Reading the interface between a minibinder and a DUF3303 protein

The target is a DUF3303 domain-containing protein, possibly a single domain of it. Its binding site runs from a helix through a loop into a strand.

Target sequence: MLFMVIEHFRGGNPLPVYNRFRSQGRLAPEGLTYVSSWVSEDLTTCYQVMETKERKLLDEWIANWNDVVDFEVVPVITSAEASSKVFRNGSE

Starting binder, 87 residues: SPAEELEAAKRRLVKRVARAIREKQEELKGEIGEEEAEAIAMALLEELYNLYDQLRQREDVSLEEFAELLRERLREVASFADELFER

All structures and binding changes here are predictions rather than measurements.

The target's helix supplies Y18, F21, R22 and S23, its loop R26, A28, P29 and E30, and its strand Y34 and V35. The starting binder meets them mainly with helix 2 and the following loop. Each mutant is made from, and compared with, the baseline, meaning the best design so far.

Q: Does E7R, in binder helix 1, make the binder less sticky toward the target?

A: No, it is predicted to become far stickier. The glutamate sits near target E30, a like charge, whereas arginine rests against E30 and forms a salt bridge. Turning repulsion into attraction probably explains the gain. Binder D53 also gains a backbone hydrogen bond with target Y34, while binder Q57 loses its bond to target G31. This mutant becomes the baseline.

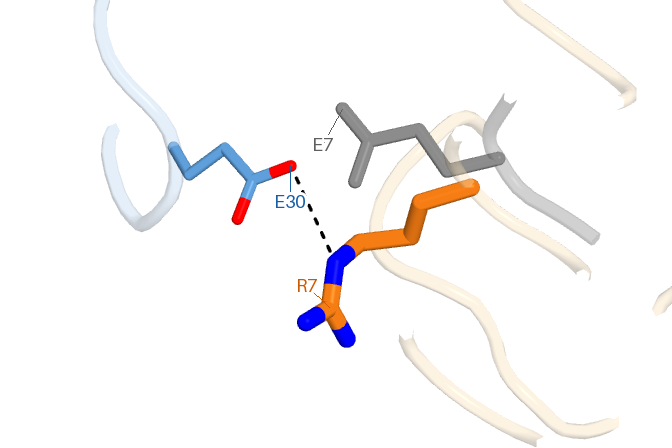
E7R beside target E30, with the old side chain gray, the new one orange and the target blue. In every panel, a dashed line is a polar contact in that particular model; only those that persist from model to model count as bonds in the text.

Q: Is binding lower or higher after N50R, in helix 2?

A: Much lower, by prediction. Asparagine hydrogen-bonds to target R26 and lies against target Y34. The mutant has no reliable modelled placement, but a longer, positive side chain plausibly fits poorly beside R26. N50 stays.

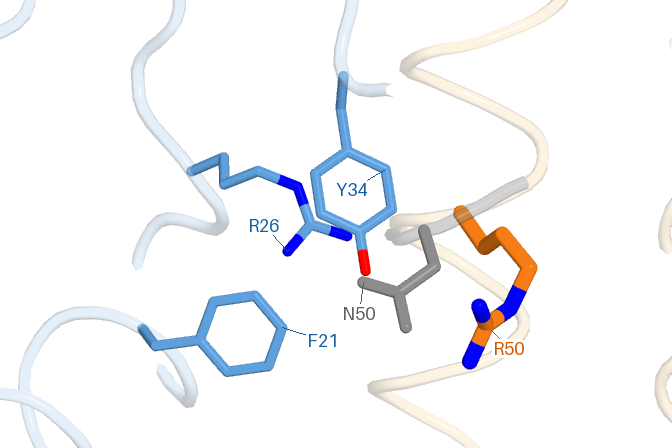
N50R with target F21, R26 and Y34.

Q: Is Q57G, in the loop after helix 2, a help, a hindrance or neither?

A: Neither, really, for predicted binding. Glutamine touches target E30 and glycine makes no lasting contact, suggesting that this touch contributes little. The baseline keeps Q57.

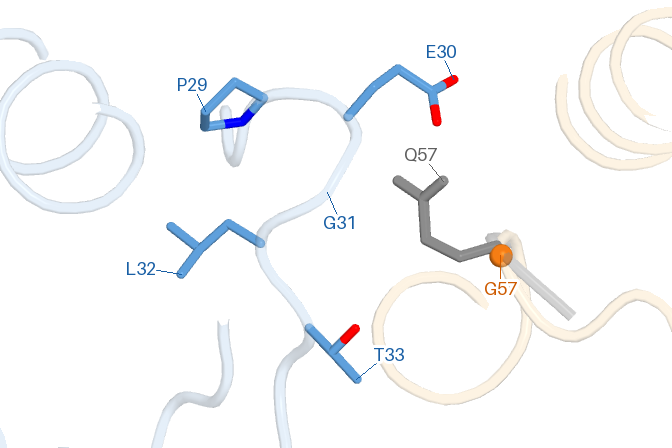
Q57G with target P29 through T33.

Q: Is D53E in helix 2, together with R56Q in the loop, expected to enhance or reduce affinity?

A: It is expected to reduce it sharply. Binder D53 lies against target R26 and Y34, forming a salt bridge with the former and a backbone bond with the latter. Binder R56 hydrogen-bonds to the backbone of target A28 and P29. Lengthening one side chain and shortening the other may disrupt this network, but the mutant's placement is uncertain and neither edit is isolated. Both are dropped.

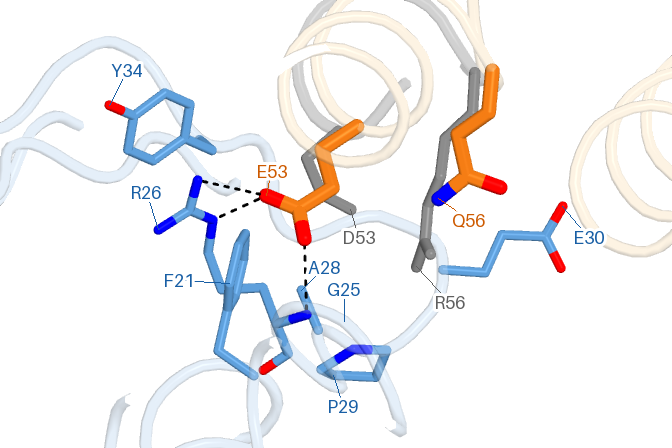
D53E and R56Q with target residues including R26, A28, P29 and Y34.

Q: Does the N50W mutant gain or lose affinity?

A: It is predicted to lose a great deal, and no dependable bound arrangement emerges. Tryptophan may be too bulky to take asparagine's place between target R26 and Y34. The baseline is unchanged.

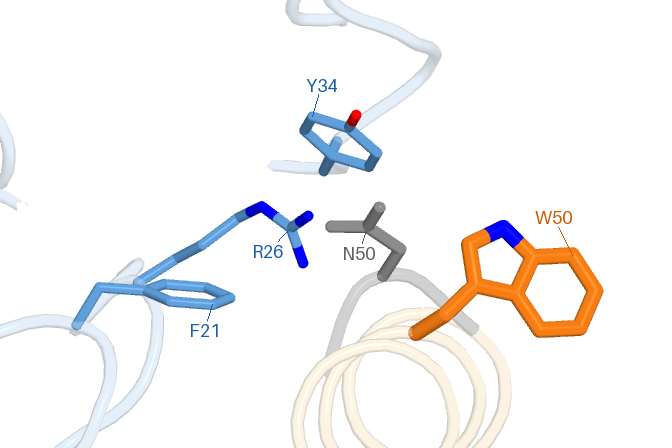
N50W with target F21, R26 and Y34.

Q: After R7E in helix 1 and E38A in helix 2, how well does the binder bind?

A: Much less well, the prediction says. The edits remove the side chains that form salt bridges with target E30 and R22, respectively, and the complex cannot be modelled with confidence. Undoing E7R could explain the loss, so the effect of E38A is unknown. Neither is kept.

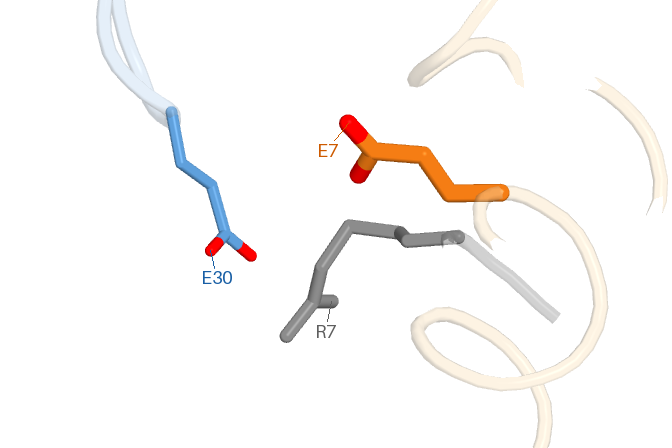
R7E beside target E30.

Q: Does R22F, in binder helix 1, make the binder less sticky?

A: No, it is modelled as stickier. The binder's arginine hydrogen-bonds to the backbone of target R22 and S23. Phenylalanine instead lies against target R22, and binder Y49 gains both packing and a backbone hydrogen bond with that residue. Aromatic rings may suit the target arginine's long stem and flat, charged tip. R22F joins the baseline.

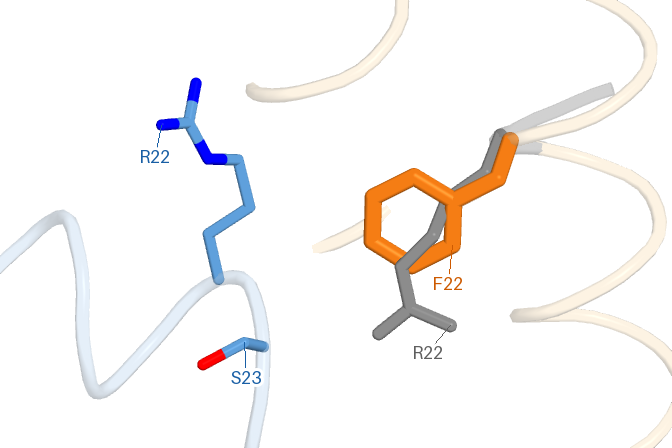
Binder edit R22F with target R22 and S23.

Q: Is binding lower or higher after Q25E in helix 1 and Q57S in the loop?

A: Higher, as computed. Binder Q25 has no stable partner, whereas E25 forms a salt bridge with target R22. Binder S57 replaces glutamine's packing against target E30 with a hydrogen bond. Meanwhile, binder E38 loses its bridge to target R22, and binder M42 leaves target Y18. Either edit could supply the gain, and both carry forward.

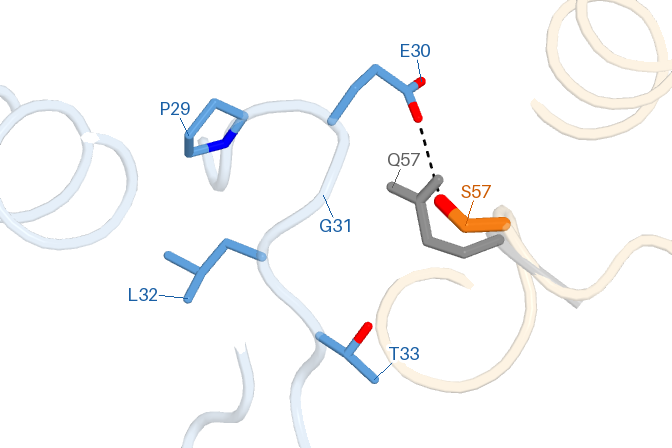
Q57S with target P29 through T33.

Q: What is the verdict on R7K: help, hindrance or neither?

A: A large predicted hindrance. Like arginine, lysine touches target E30 and forms a salt bridge with it, and binder M42 even regains target Y18. The contacts do not explain the loss, though positive charge alone appears insufficient. R7 stays.

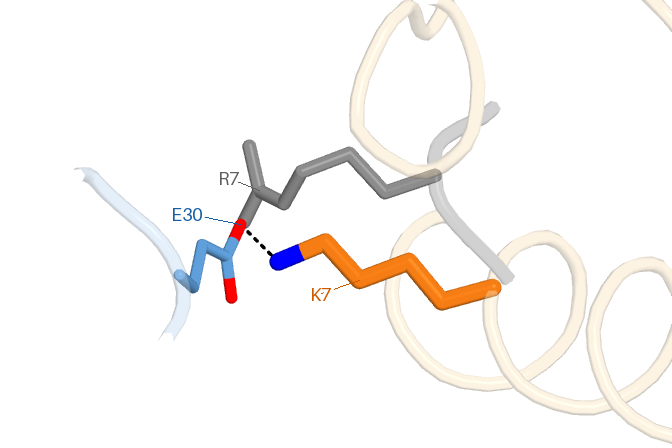
R7K beside target E30.

Q: Is E46T, in helix 2, expected to enhance or reduce affinity?

A: It is expected to enhance it. Both side chains rest against target F21, so the contacts offer no clear reason. A smaller, uncharged residue may be easier to bury beside that ring. T46 enters the baseline.

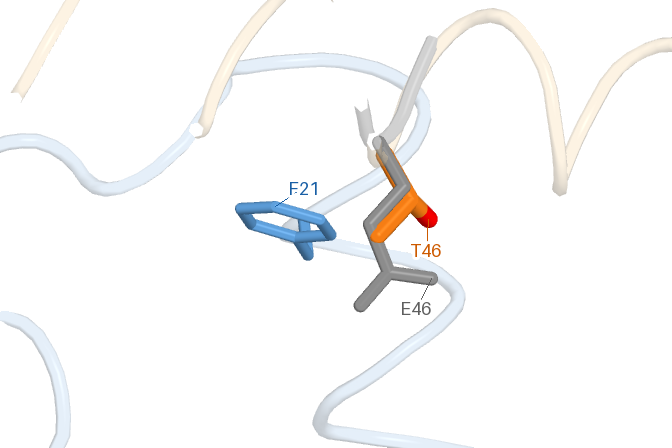
E46T beside target F21.

Q: Does the mutant with E25L and R56A gain or lose affinity?

A: Its computed affinity falls steeply. Leucine only grazes target R22, giving up glutamate's salt bridge. Alanine loses arginine's packing against target A28 and its hydrogen bonds to the backbone of target A28, P29 and L32. Among other shifts, target R22 regains binder E38 but loses binder L45. Either set of lost polar contacts could be responsible, and both edits are discarded.

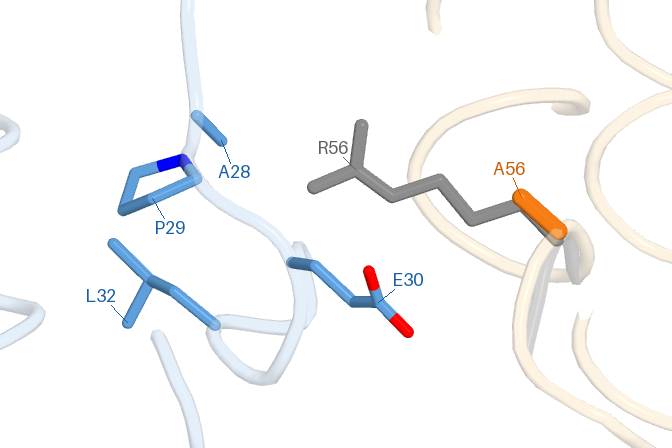
R56A with target A28, P29, E30 and L32.

Q: After L45F, in helix 2, how well does the binder bind?

A: About as well as before, by prediction. Leucine and phenylalanine both lie against target R22, and the ring seems to add little here. The baseline retains L45.

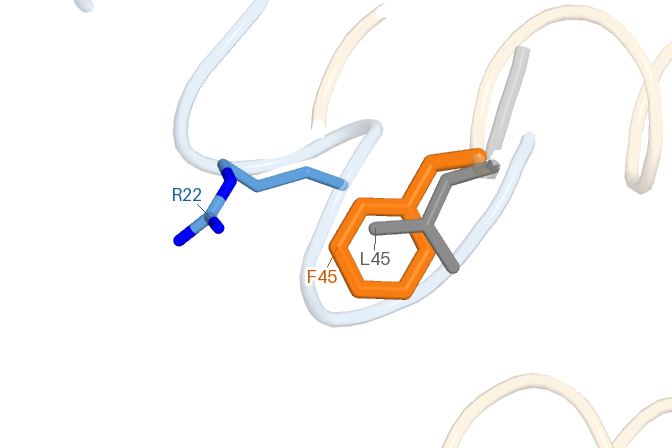
L45F beside target R22.

Q: Do T46E and Y49H, both in helix 2, make the binder less sticky?

A: Yes, far less sticky in the prediction. Glutamate still touches target F21, but reverses a favorable edit. Histidine keeps tyrosine's contacts with target F21 and G25 while losing its packing and backbone hydrogen bond with target R22. Binder D53 also loses its backbone bond to target Y34. Both edits may contribute, and neither carries forward.

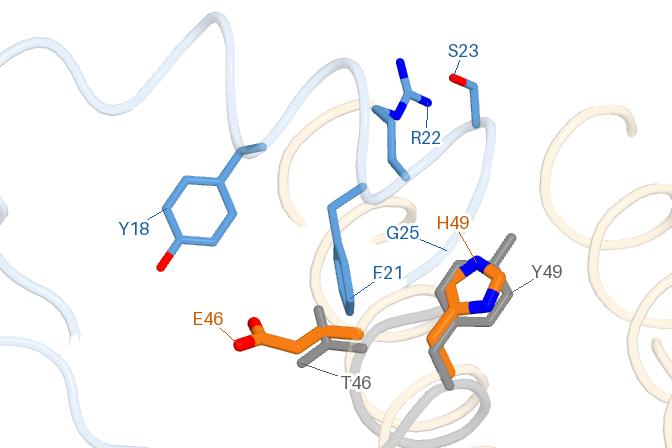
Y49H and T46E with target residues including F21, R22 and G25.

Q: Is binding lower or higher after A18K in helix 1 and S57G in the loop?

A: Predicted binding is higher. Alanine has no persistent contact, whereas lysine reaches the backbone of target S23 with a hydrogen bond. Glycine gives up serine's bond to target E30, and binder R56 loses its bond to target L32. Since Q57G was neutral, lysine is a plausible source of the gain, but it is not tested alone. Both edits join the baseline.

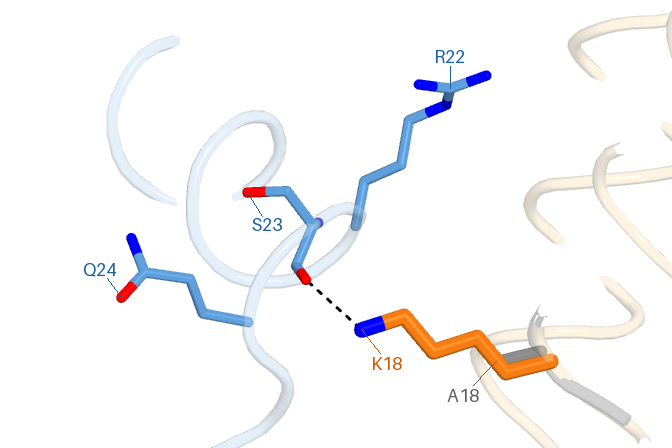
A18K with target R22, S23 and Q24.

Q: Is N50L a help, a hindrance or neither?

A: A major hindrance to modelled binding. Leucine preserves the packing against target Y34 but cannot hydrogen-bond to target R26. Binder D53 loses its packing against R26 and its backbone bond with Y34, while binder Y49 trades packing against target R22 for contacts with target S23 and Q24. Taken with N50R and N50W, this suggests a need for a compact, polar side chain. N50 stays.

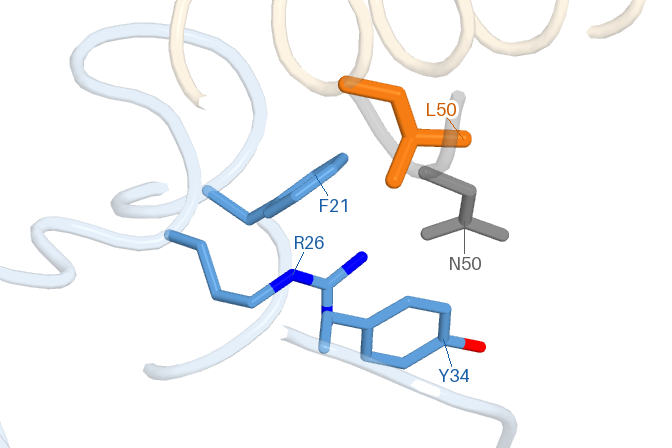
N50L with target F21, R26 and Y34.

Q: Is E76R, in helix 3, expected to enhance or reduce affinity?

A: It is expected to do neither. Neither side chain holds a contact with the target, which probably explains why reversing the charge matters so little. The edit is not kept.

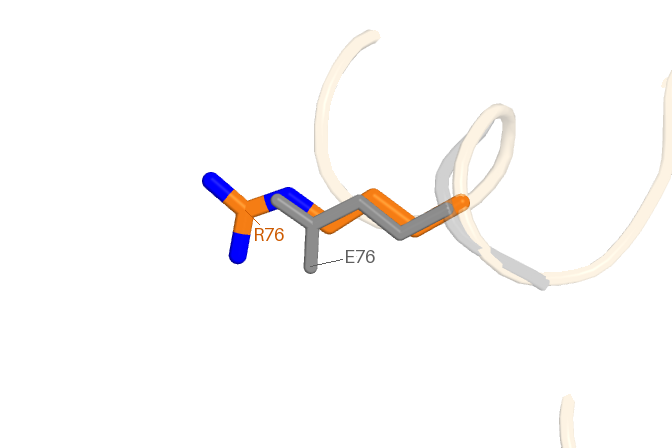
E76R, with no target residue near enough to draw.

The best design overall carries E7R, A18K, R22F, Q25E, E46T and Q57G. It is predicted to bind far better than the start, with a confidently modelled interface.

Final sequence: SPAEELRAAKRRLVKRVKRAIFEKEEELKGEIGEEEAEAIAMALLTELYNLYDQLRGREDVSLEEFAELLRERLREVASFADELFER

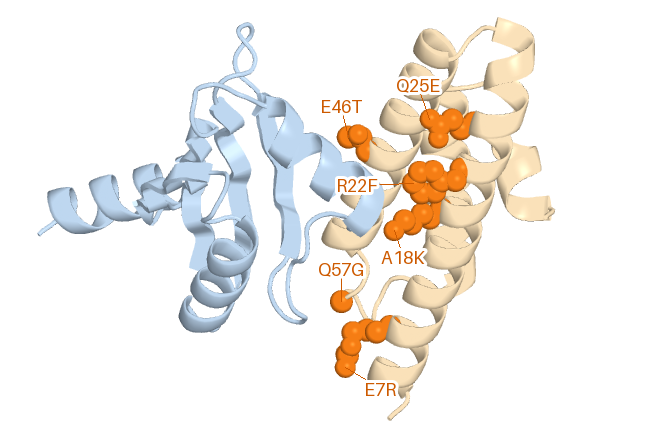
The final complex, with the target pale blue, the binder pale orange and side chains that differ from the start as orange spheres.

The predictions favor a binder that surrounds target F21 and R22. Binder M42 and Y49 lie against both, with a small, uncharged T46 beside F21 and an aromatic F22 and acidic E25 beside R22. Target R26 and Y34 are best served by compact, polar N50 and acidic D53, with binder Q54 reaching Y34 and the backbone of target V35. Arginine is favored at binder position 7, opposite target E30. Long hydrogen-bond donors, binder K18 and R56, reach the target backbone, although the evidence for binder positions 18, 25, 49, 53 and 56 comes from paired edits.

The predictions disfavor glutamate or lysine at binder position 7, bulky or nonpolar replacements for N50, and combinations that disturb E25, Y49, D53 or R56. Binder positions 45, 57 and 76 appear tolerant of the substitutions tried.